Nanobody swaps against a Flavobacteriales DUF493 protein

The target is a DUF493 domain-containing protein from Flavobacteriales.

Target sequence: MEEFEGLKVQLEQTDFPQVYFFKFIVPNKNDNVARVSALYSSDTQVQMKPSSSGKFISMSAKQVMLSADEIISIYKKASAIEGIISL

Starting nanobody, numbered sequentially along the chain: QVQLQESGGGLVQPGGSLRLSCAASGFTLGDYYMGWFRQAPGKEREFVAASNWRIGITNYADSVKGRFTISTDNAKNTVYLQMNSLNSGDTAVYYCAAADPEEGSVVFEEEADYWGQGTQVTVSS

This is the structural model for those sequences.
């Protein structure tokens, strides 16, 4: 909650619905790509770029979001993934 | 043309503090991920800190957590690294790095798009 309070304040100053850009970096392990992909609606296209070593995957998506809380919920769910970096 | 220029390095006693600055030109800080790396003699360049301006989250290497603080001043187009409680293990050349959010990051050095020339920090033993 505290971790994202500043972001929430910034988002509440903007209009909704809006297209929001998400970017996460995850360790390249069995279920992490699926776990991040599951954060989005089935219609959302997820772009993936492996790191040069292949140990990590950068995952980007643009999705229509209806509220600041909806965006924050995605970041909170993503934070449960070990080794994830939210950008 | 994009340029990053670090400053603020120097010689400091153990337990001391330094603040590094990284002035950016040729782009607006708010459009890029910004971070710091360091390279000790004979070692690979390692991640130190990153600031994500979009979400207000900072990321730190475990070895510097609680001692170093990254910050930005968008009006001056400058990134800072406040380094406190310095020890000999912090001796290194410190590099500022930037990455376009859609093309890279500043967590893995191979994903950074732009680099400064580095500033030396030496903690006397």
């Amino acid at each position: 909650m505290e971790e994202f309070e500043g972001l929430k304040v910034q988002l509440e100053q903007t209009d909704f619905p809006q297209v929001y850009f998400f970017k996460f970096i995850v360790p390249n392990k069995n279920d992490n790509v699926a776990r991040v992909s599951a954060l989005y609606s089935s219609d959302t296209q997820v772009q993936m770029k492996p790191s040069s070593s292949g140990k990590f995957i950068s995952m980007s998506a643009k999705q229509v979001m209806l509220s600041a809380d909806e965006i924050i919920s995605i970041y909170k769910k993503a934070s449960a993934i070990e080794g994830i970096i939210s950008l | 043309q994009v340029q990053l220029q670090e400053s603020g390095g120097g010689l400091v006693q153990p337990g001391g503090s330094l603040r590094l600055s990284c002035a950016a030109s040729g782009f607006t800080l708010g459009d890029y991920y910004m971070g710091w790396f360091r390279q000790a003699p004979g070692k690979e360049r390692e991640f130190v800190a990153a600031s994500n301006w979009r979400i207000g989250i900072t990321n730190y290497a475990d070895s510097v957590k609680g001692r170093f603080t990254i910050s930005t001043d968008n009006a001056k187009n400058t990134v800072y690294l406040q380094m406190n409680s310095l020890n000999s293990g912090d001796t290194a050349v410190y590099y500022c790095a930037a990455a376009d959010p859609e093309e890279g990051s500043v967590v893995f050095e191979e994903e950074a798009d732009y680099w400064g020339q580095g500033t030396q920090v030496t903690v006397s033993s």

All structures and binding effects here are computed predictions, and none has been measured.

Step 1 swaps the nanobody's Tyr33 to Ile in CDR1. The starting design has no reliable docked position, so the tyrosine has no known partners. Grafting this swap onto it leaves the predicted grip about unchanged. The variant cannot be placed reliably either, which tells us little about position 33, and the start remains the working design.

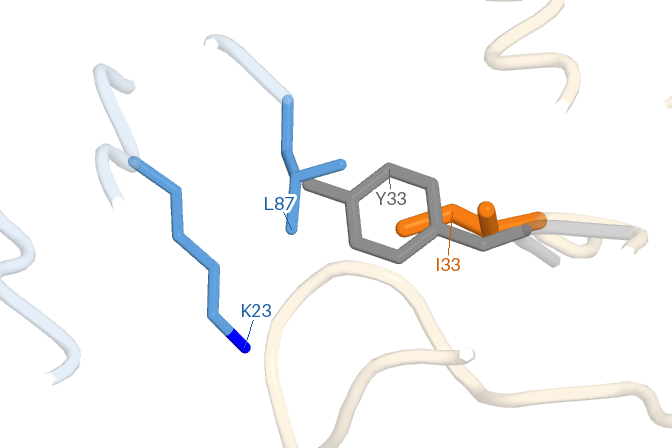
Tyr33 to Ile near target Lys23 and Leu87, with the old side chain gray, the new one orange and target residues blue. In every panel, a dashed line is a polar contact in that particular model; the discussion ignores those that don't recur across predictions.

Step 2 swaps Ile57 to Met in CDR2, again with no dependable contacts to start from. The substitution is roughly neutral for predicted affinity. Trading a branched hydrophobic side chain for a flexible one still gives no settled complex, so Ile57 stays.

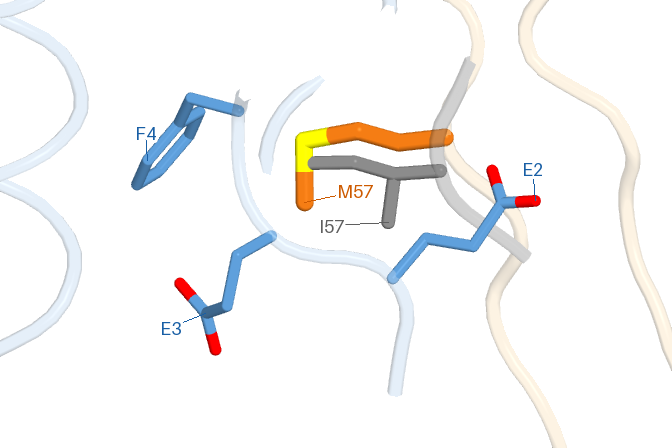
Ile57 to Met, with target Glu2, Glu3 and Phe4.

Step 3 swaps Asn52 to Arg in CDR2, where the asparagine likewise has no established partner. The result is predicted to be a far tighter binder, and it becomes the working design. There is now a well-defined complex, in which Arg52 lies against target Tyr20 and Leu87 and hydrogen bonds to the backbone of target Phe21. Arginine probably suits this spot because its long stem can rest on nonpolar surfaces while its tip reaches a backbone carbonyl.

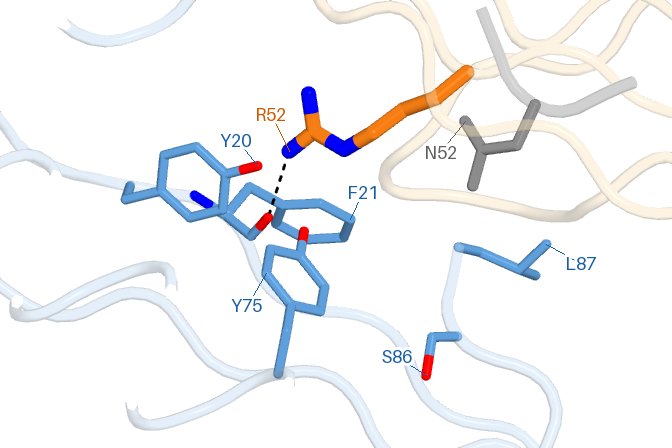
Asn52 to Arg, with target Tyr20, Phe21, Tyr75, Ser86 and Leu87.

Step 4 swaps Val107 to Thr in CDR3. The valine sits against target Ile25, Ile85 and Leu87. This change greatly loosens the modelled grip, and the complex is no longer placed reliably. Threonine has nearly the same shape, so the likely problem is its hydroxyl, which would have to give up water to sit in an oily patch. Val107 stays.

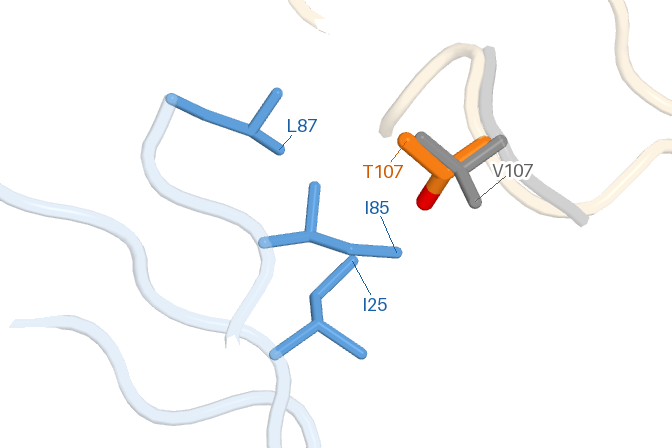
Val107 to Thr, with target Ile25, Ile85 and Leu87.

Step 5 swaps Gly104 to Asp in CDR3, where the glycine makes a backbone hydrogen bond to target Lys23. The substitution sharply reduces predicted affinity, leaving no dependable docking. An acid near a lysine sounds attractive, but the loop may need glycine's small size or unusual backbone freedom to make this approach. The working design keeps Gly104.

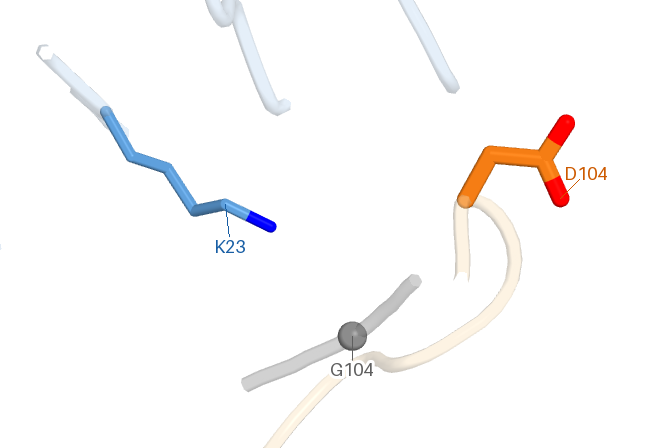
Gly104 to Asp, overlaid on the earlier design's pose, with target Lys23.

Step 6 swaps Ser105 to Tyr in CDR3. The serine only grazes target Ile25 and Leu87. The variant is computed to bind more tightly and is carried forward. Tyr105 rests on both of those residues and on target Lys23, so the ring plausibly covers surface that serine cannot reach. Elsewhere, binder Ile55, Ile57 and Phe108 pick up packing on target Gln10, Phe4 and Ile85, respectively. Binder Gly56 and Gly104 lose backbone hydrogen bonds, and Asn59 comes off target Ile85.

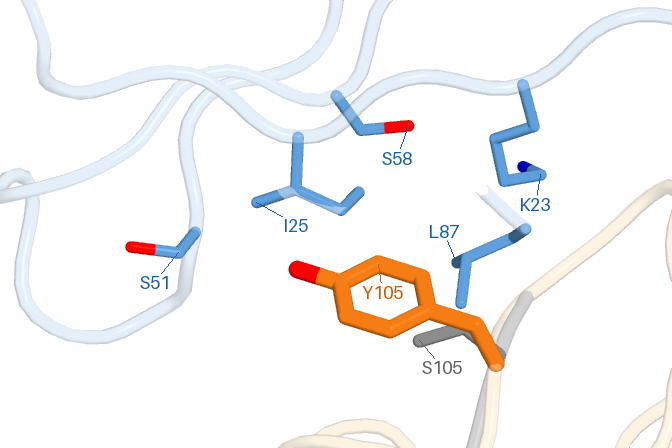
Ser105 to Tyr, with target Lys23, Ile25, Ser51, Ser58 and Leu87.

Step 7 swaps Gly56 to Met in CDR2. The glycine makes only glancing contact with target Leu7, Gln10 and Tyr20. Adding this swap improves the predicted grip, and Met56 joins the working design. It settles against Leu7 and Leu11 on a target helix, a natural home for a flexible hydrophobic side chain. Binder Arg52 also gains a hydrogen bond to the backbone of target Leu87, which may help, while Ile55 and Ile57 give up the contacts they just acquired.

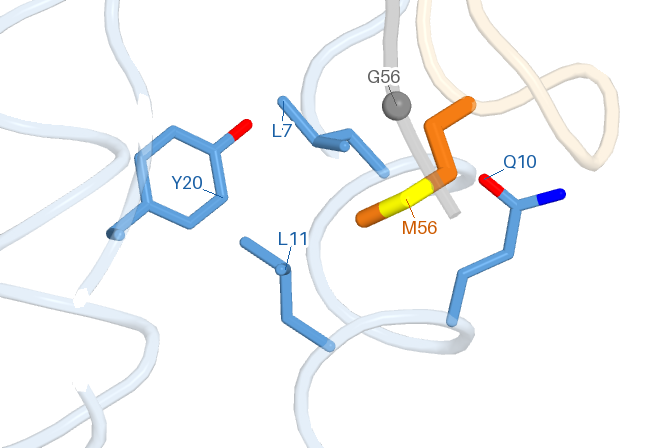
Gly56 to Met, with target Leu7, Gln10, Leu11 and Tyr20.

Step 8 swaps Pro101 to Leu in CDR3. The proline leans on target Phe21 and makes a backbone hydrogen bond to target Lys23. The substitution is about neutral for computed affinity. Leucine keeps both interactions, suggesting that either nonpolar residue can do the job. Binder Glu102 now touches Phe21 and Gly104 regains its bond to Lys23, but with no clear benefit, so the working design keeps proline.

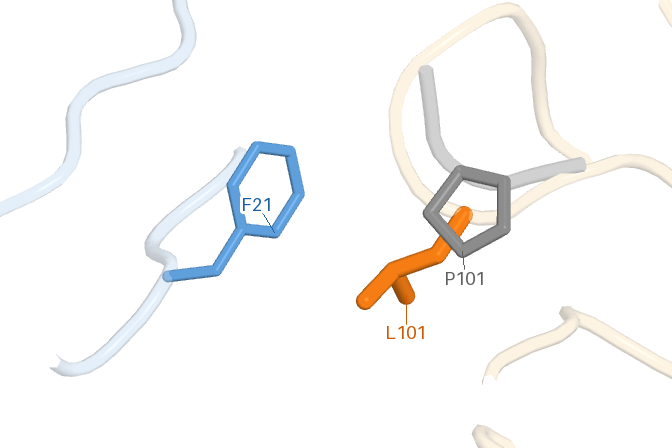
Pro101 to Leu, with target Phe21.

Step 9 combines Leu29 to Ser, Arg52 to Val, Met56 to Gly and Pro101 to Val. Leu29, in CDR1, has no lasting target contact. Arg52 rests on target Tyr20 and Leu87 and hydrogen bonds to Tyr75 and to the Phe21 and Leu87 backbones. Met56 touches target Leu7 and Leu11, and Pro101 touches Phe21 and bonds to Lys23. The resulting nanobody is predicted to bind more loosely and is dropped.

Ser29 remains out of contact and Val101 keeps the proline's interactions. Val52, however, holds on to nothing, Gly56 only brushes the target, and binder Ile57 comes off target Leu87. Undoing the gains at 52 and 56 is the likeliest cause, though this combination cannot apportion the loss.

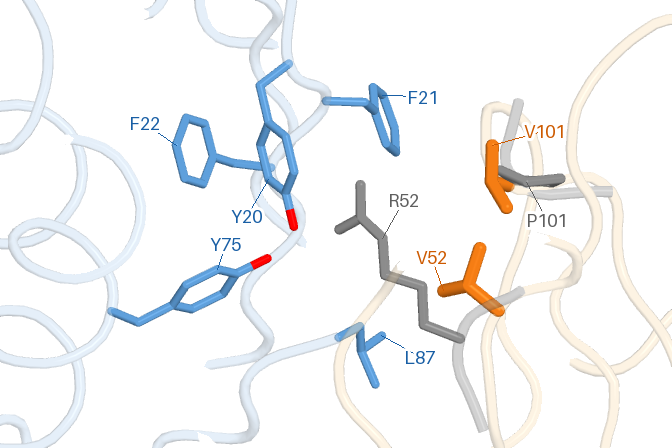
Arg52 to Val and Pro101 to Val, with target Tyr20, Phe21, Phe22, Tyr75 and Leu87.

Step 10 combines Tyr33 to Phe, Trp53 to Val, Pro101 to Leu and Val107 to Ile. On the target, Tyr33 touches Lys23 and Leu87, Trp53 and Pro101 touch Phe21, Pro101 also bonds to Lys23, and Val107 now touches only Ile85. Together the swaps improve the modelled grip, and all four enter the working design.

Phe33 and Leu101 keep their predecessors' contacts, Val53 has no steady partner, and Ile107 reaches Leu87 as well as Ile85. Binder Arg52 gains a hydrogen bond to target Tyr20, and Glu102 and Gly104 gain the same contacts as in step 8, while Phe108 leaves Ile85. Fuller hydrophobic packing is a plausible explanation, but no single swap can take the credit, and Leu101 alone was neutral.

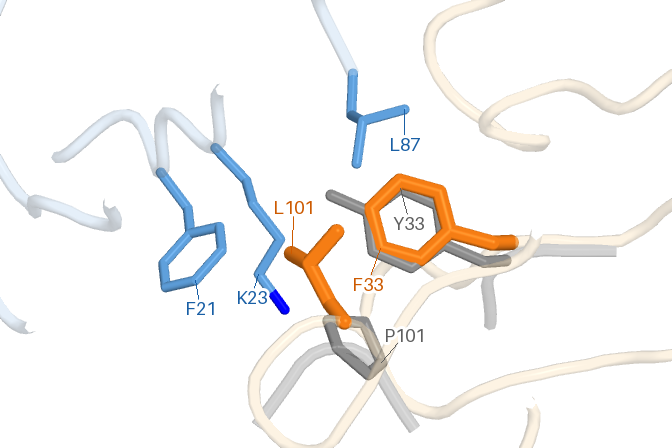
Tyr33 to Phe and Pro101 to Leu, with target Phe21, Lys23 and Leu87.

Step 11 swaps Arg54 to Leu in CDR2. The arginine just skims target Gln10. The substitution has little effect on predicted affinity and is not kept. Leucine is equally peripheral, which probably explains the indifference. Binder Ile55 gains contact with Gln10, while Arg52 loses its hydrogen bonds to target Tyr20 and Leu87.

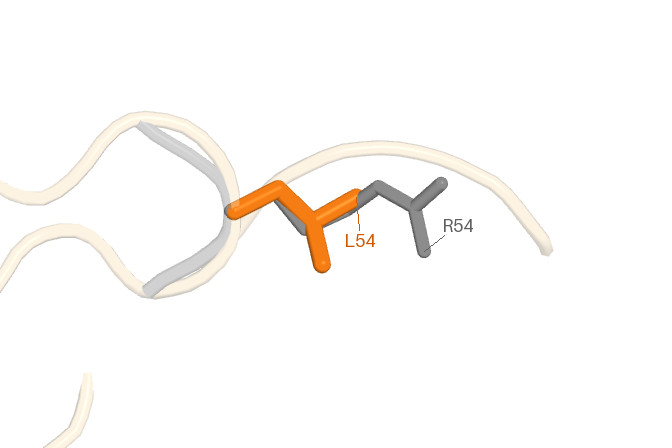
Arg54 to Leu, with no target residue close enough to draw.

Step 12 swaps Glu102 to Asp in CDR3. The glutamate lies on target Phe21 and forms a salt bridge with target Lys62. The variant is computed to bind about as tightly, so Glu102 stays. The shorter acid still touches Phe21 but loses the salt bridge, and binder Arg52 loses its bond to target Tyr20. Neither seems to add much, perhaps because water competes well for these polar groups.

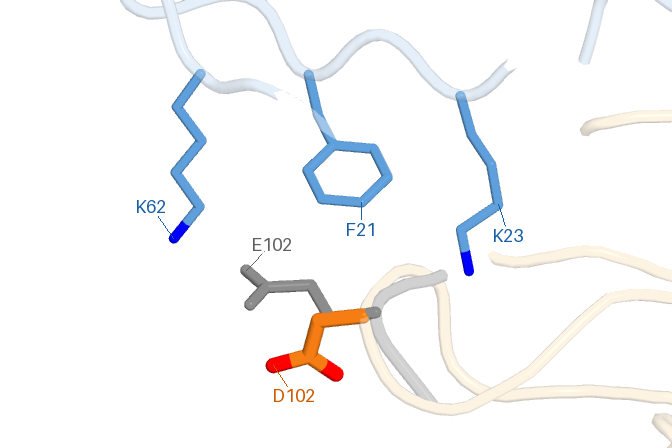
Glu102 to Asp, with target Phe21, Lys23 and Lys62.

Step 13 swaps Leu29 to Ser, this time alone. The leucine has no persistent contact with the target. The change leaves the predicted grip much as it was and is not adopted. Serine makes no lasting contact either, although binder Ile55 picks up target Gln10. This supports the idea that position 29 was a bystander in step 9.

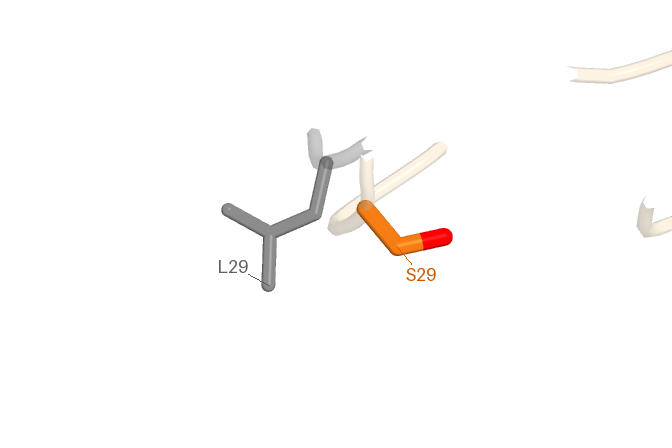
Leu29 to Ser, with no target residue within drawing range.

Step 14 swaps Tyr105 to Asn. The ring now covers target Lys23, Ile25, Ser58 and Leu87. The substitution reduces predicted affinity, so tyrosine stays. Asparagine hardly reaches Ile25 and Leu87, much like the original serine, and binder Glu111 loses its hydrogen bond to the backbone of target Ser52. New contacts from binder Ile55, Glu102 and Ile107 do not make up the difference. Both small polar residues apparently leave this surface too bare.

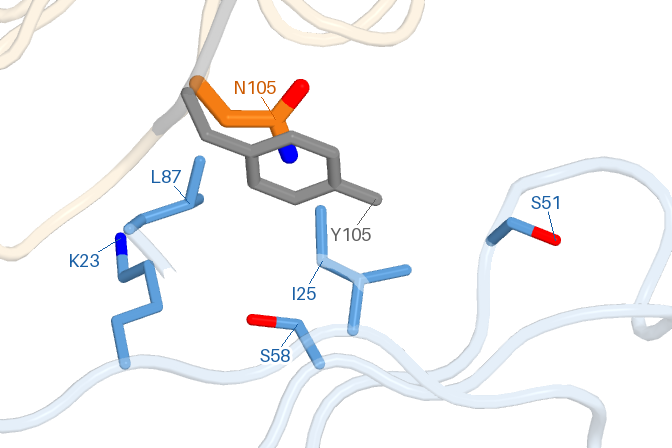
Tyr105 to Asn, with target Lys23, Ile25, Ser51, Ser58 and Leu87.

Step 15 swaps Gly104 to Tyr, with the glycine again bonded through its backbone to target Lys23. The result is predicted to be a far looser binder, with no trustworthy docked position, and is discarded. An acid and an aromatic have now had the same effect here, which points to limited room or loop geometry more than to charge.

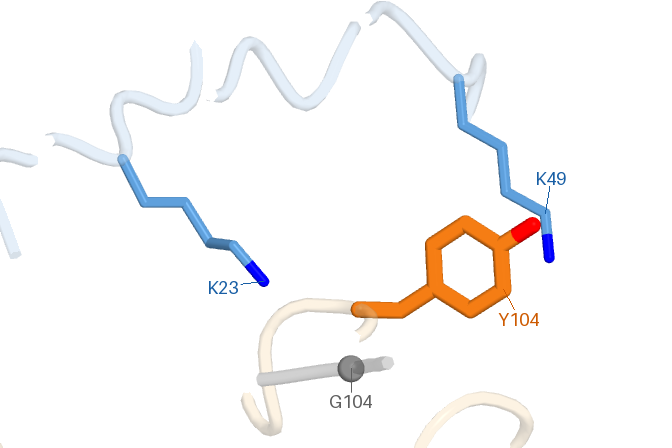
Gly104 to Tyr, with target Lys23 and Lys49.

Step 16 swaps Ile55 to Leu in CDR2. The isoleucine rests on target Leu11. This swap leaves the modelled grip about the same, so Ile55 stays. Leucine spreads across target Leu7, Gln10, Leu11 and Tyr20, but binder Met56 and Glu111 lose their hydrogen bonds to target Gln10 and Ser52. The wider packing and lost bonds may cancel out.

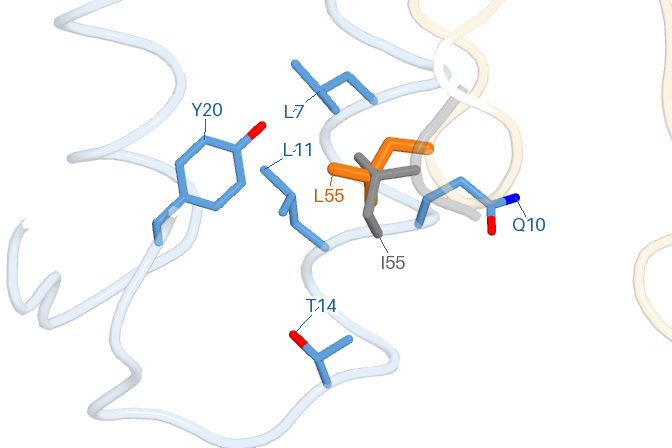
Ile55 to Leu, with target Leu7, Gln10, Leu11, Thr14 and Tyr20.

The best design overall is the one from step 10, carrying Phe33, Arg52, Val53, Met56, Leu101, Tyr105 and Ile107. It has a confidently modelled interface and is predicted to bind far better than the start.

Its sequence: QVQLQESGGGLVQPGGSLRLSCAASGFTLGDYFMGWFRQAPGKEREFVAASRVRIMITNYADSVKGRFTISTDNAKNTVYLQMNSLNSGDTAVYYCAAADLEEGYVIFEEEADYWGQGTQVTVSS

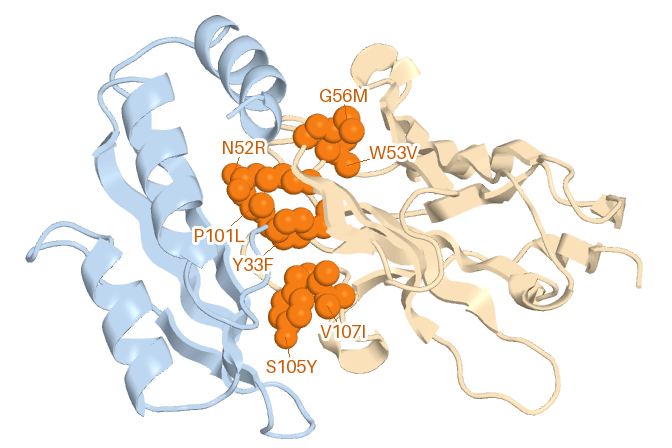
The whole final complex, with the target pale blue, the nanobody pale orange and side chains that differ from the start as orange spheres.

The predictions favor a binder that covers the target's hydrophobic surface around Ile25, Ile85 and Leu87. That means a large ring such as tyrosine at binder position 105 and a nonpolar branched residue at 107, with Phe33, Ile57 and Phe108 packing nearby. They favor arginine at 52, lying along target Tyr20 and bonding to the Phe21 and Leu87 backbones, and glycine at 104, whose backbone meets target Lys23. Methionine is preferred to glycine at 56, beside the target helix, although in the final model its clear contact is a backbone bond to Gln10 and Ile55 does the packing on Leu11. At 101, proline or leucine serves against target Phe21.

The modelled interface tolerates the swaps tried at binder positions 29, 54, 55 and 102, even at the cost of the salt bridge to target Lys62. What the predictions advise against is a side chain at 104, a polar group at 107, a small polar residue at 105, and stripping away Arg52 and Met56 together.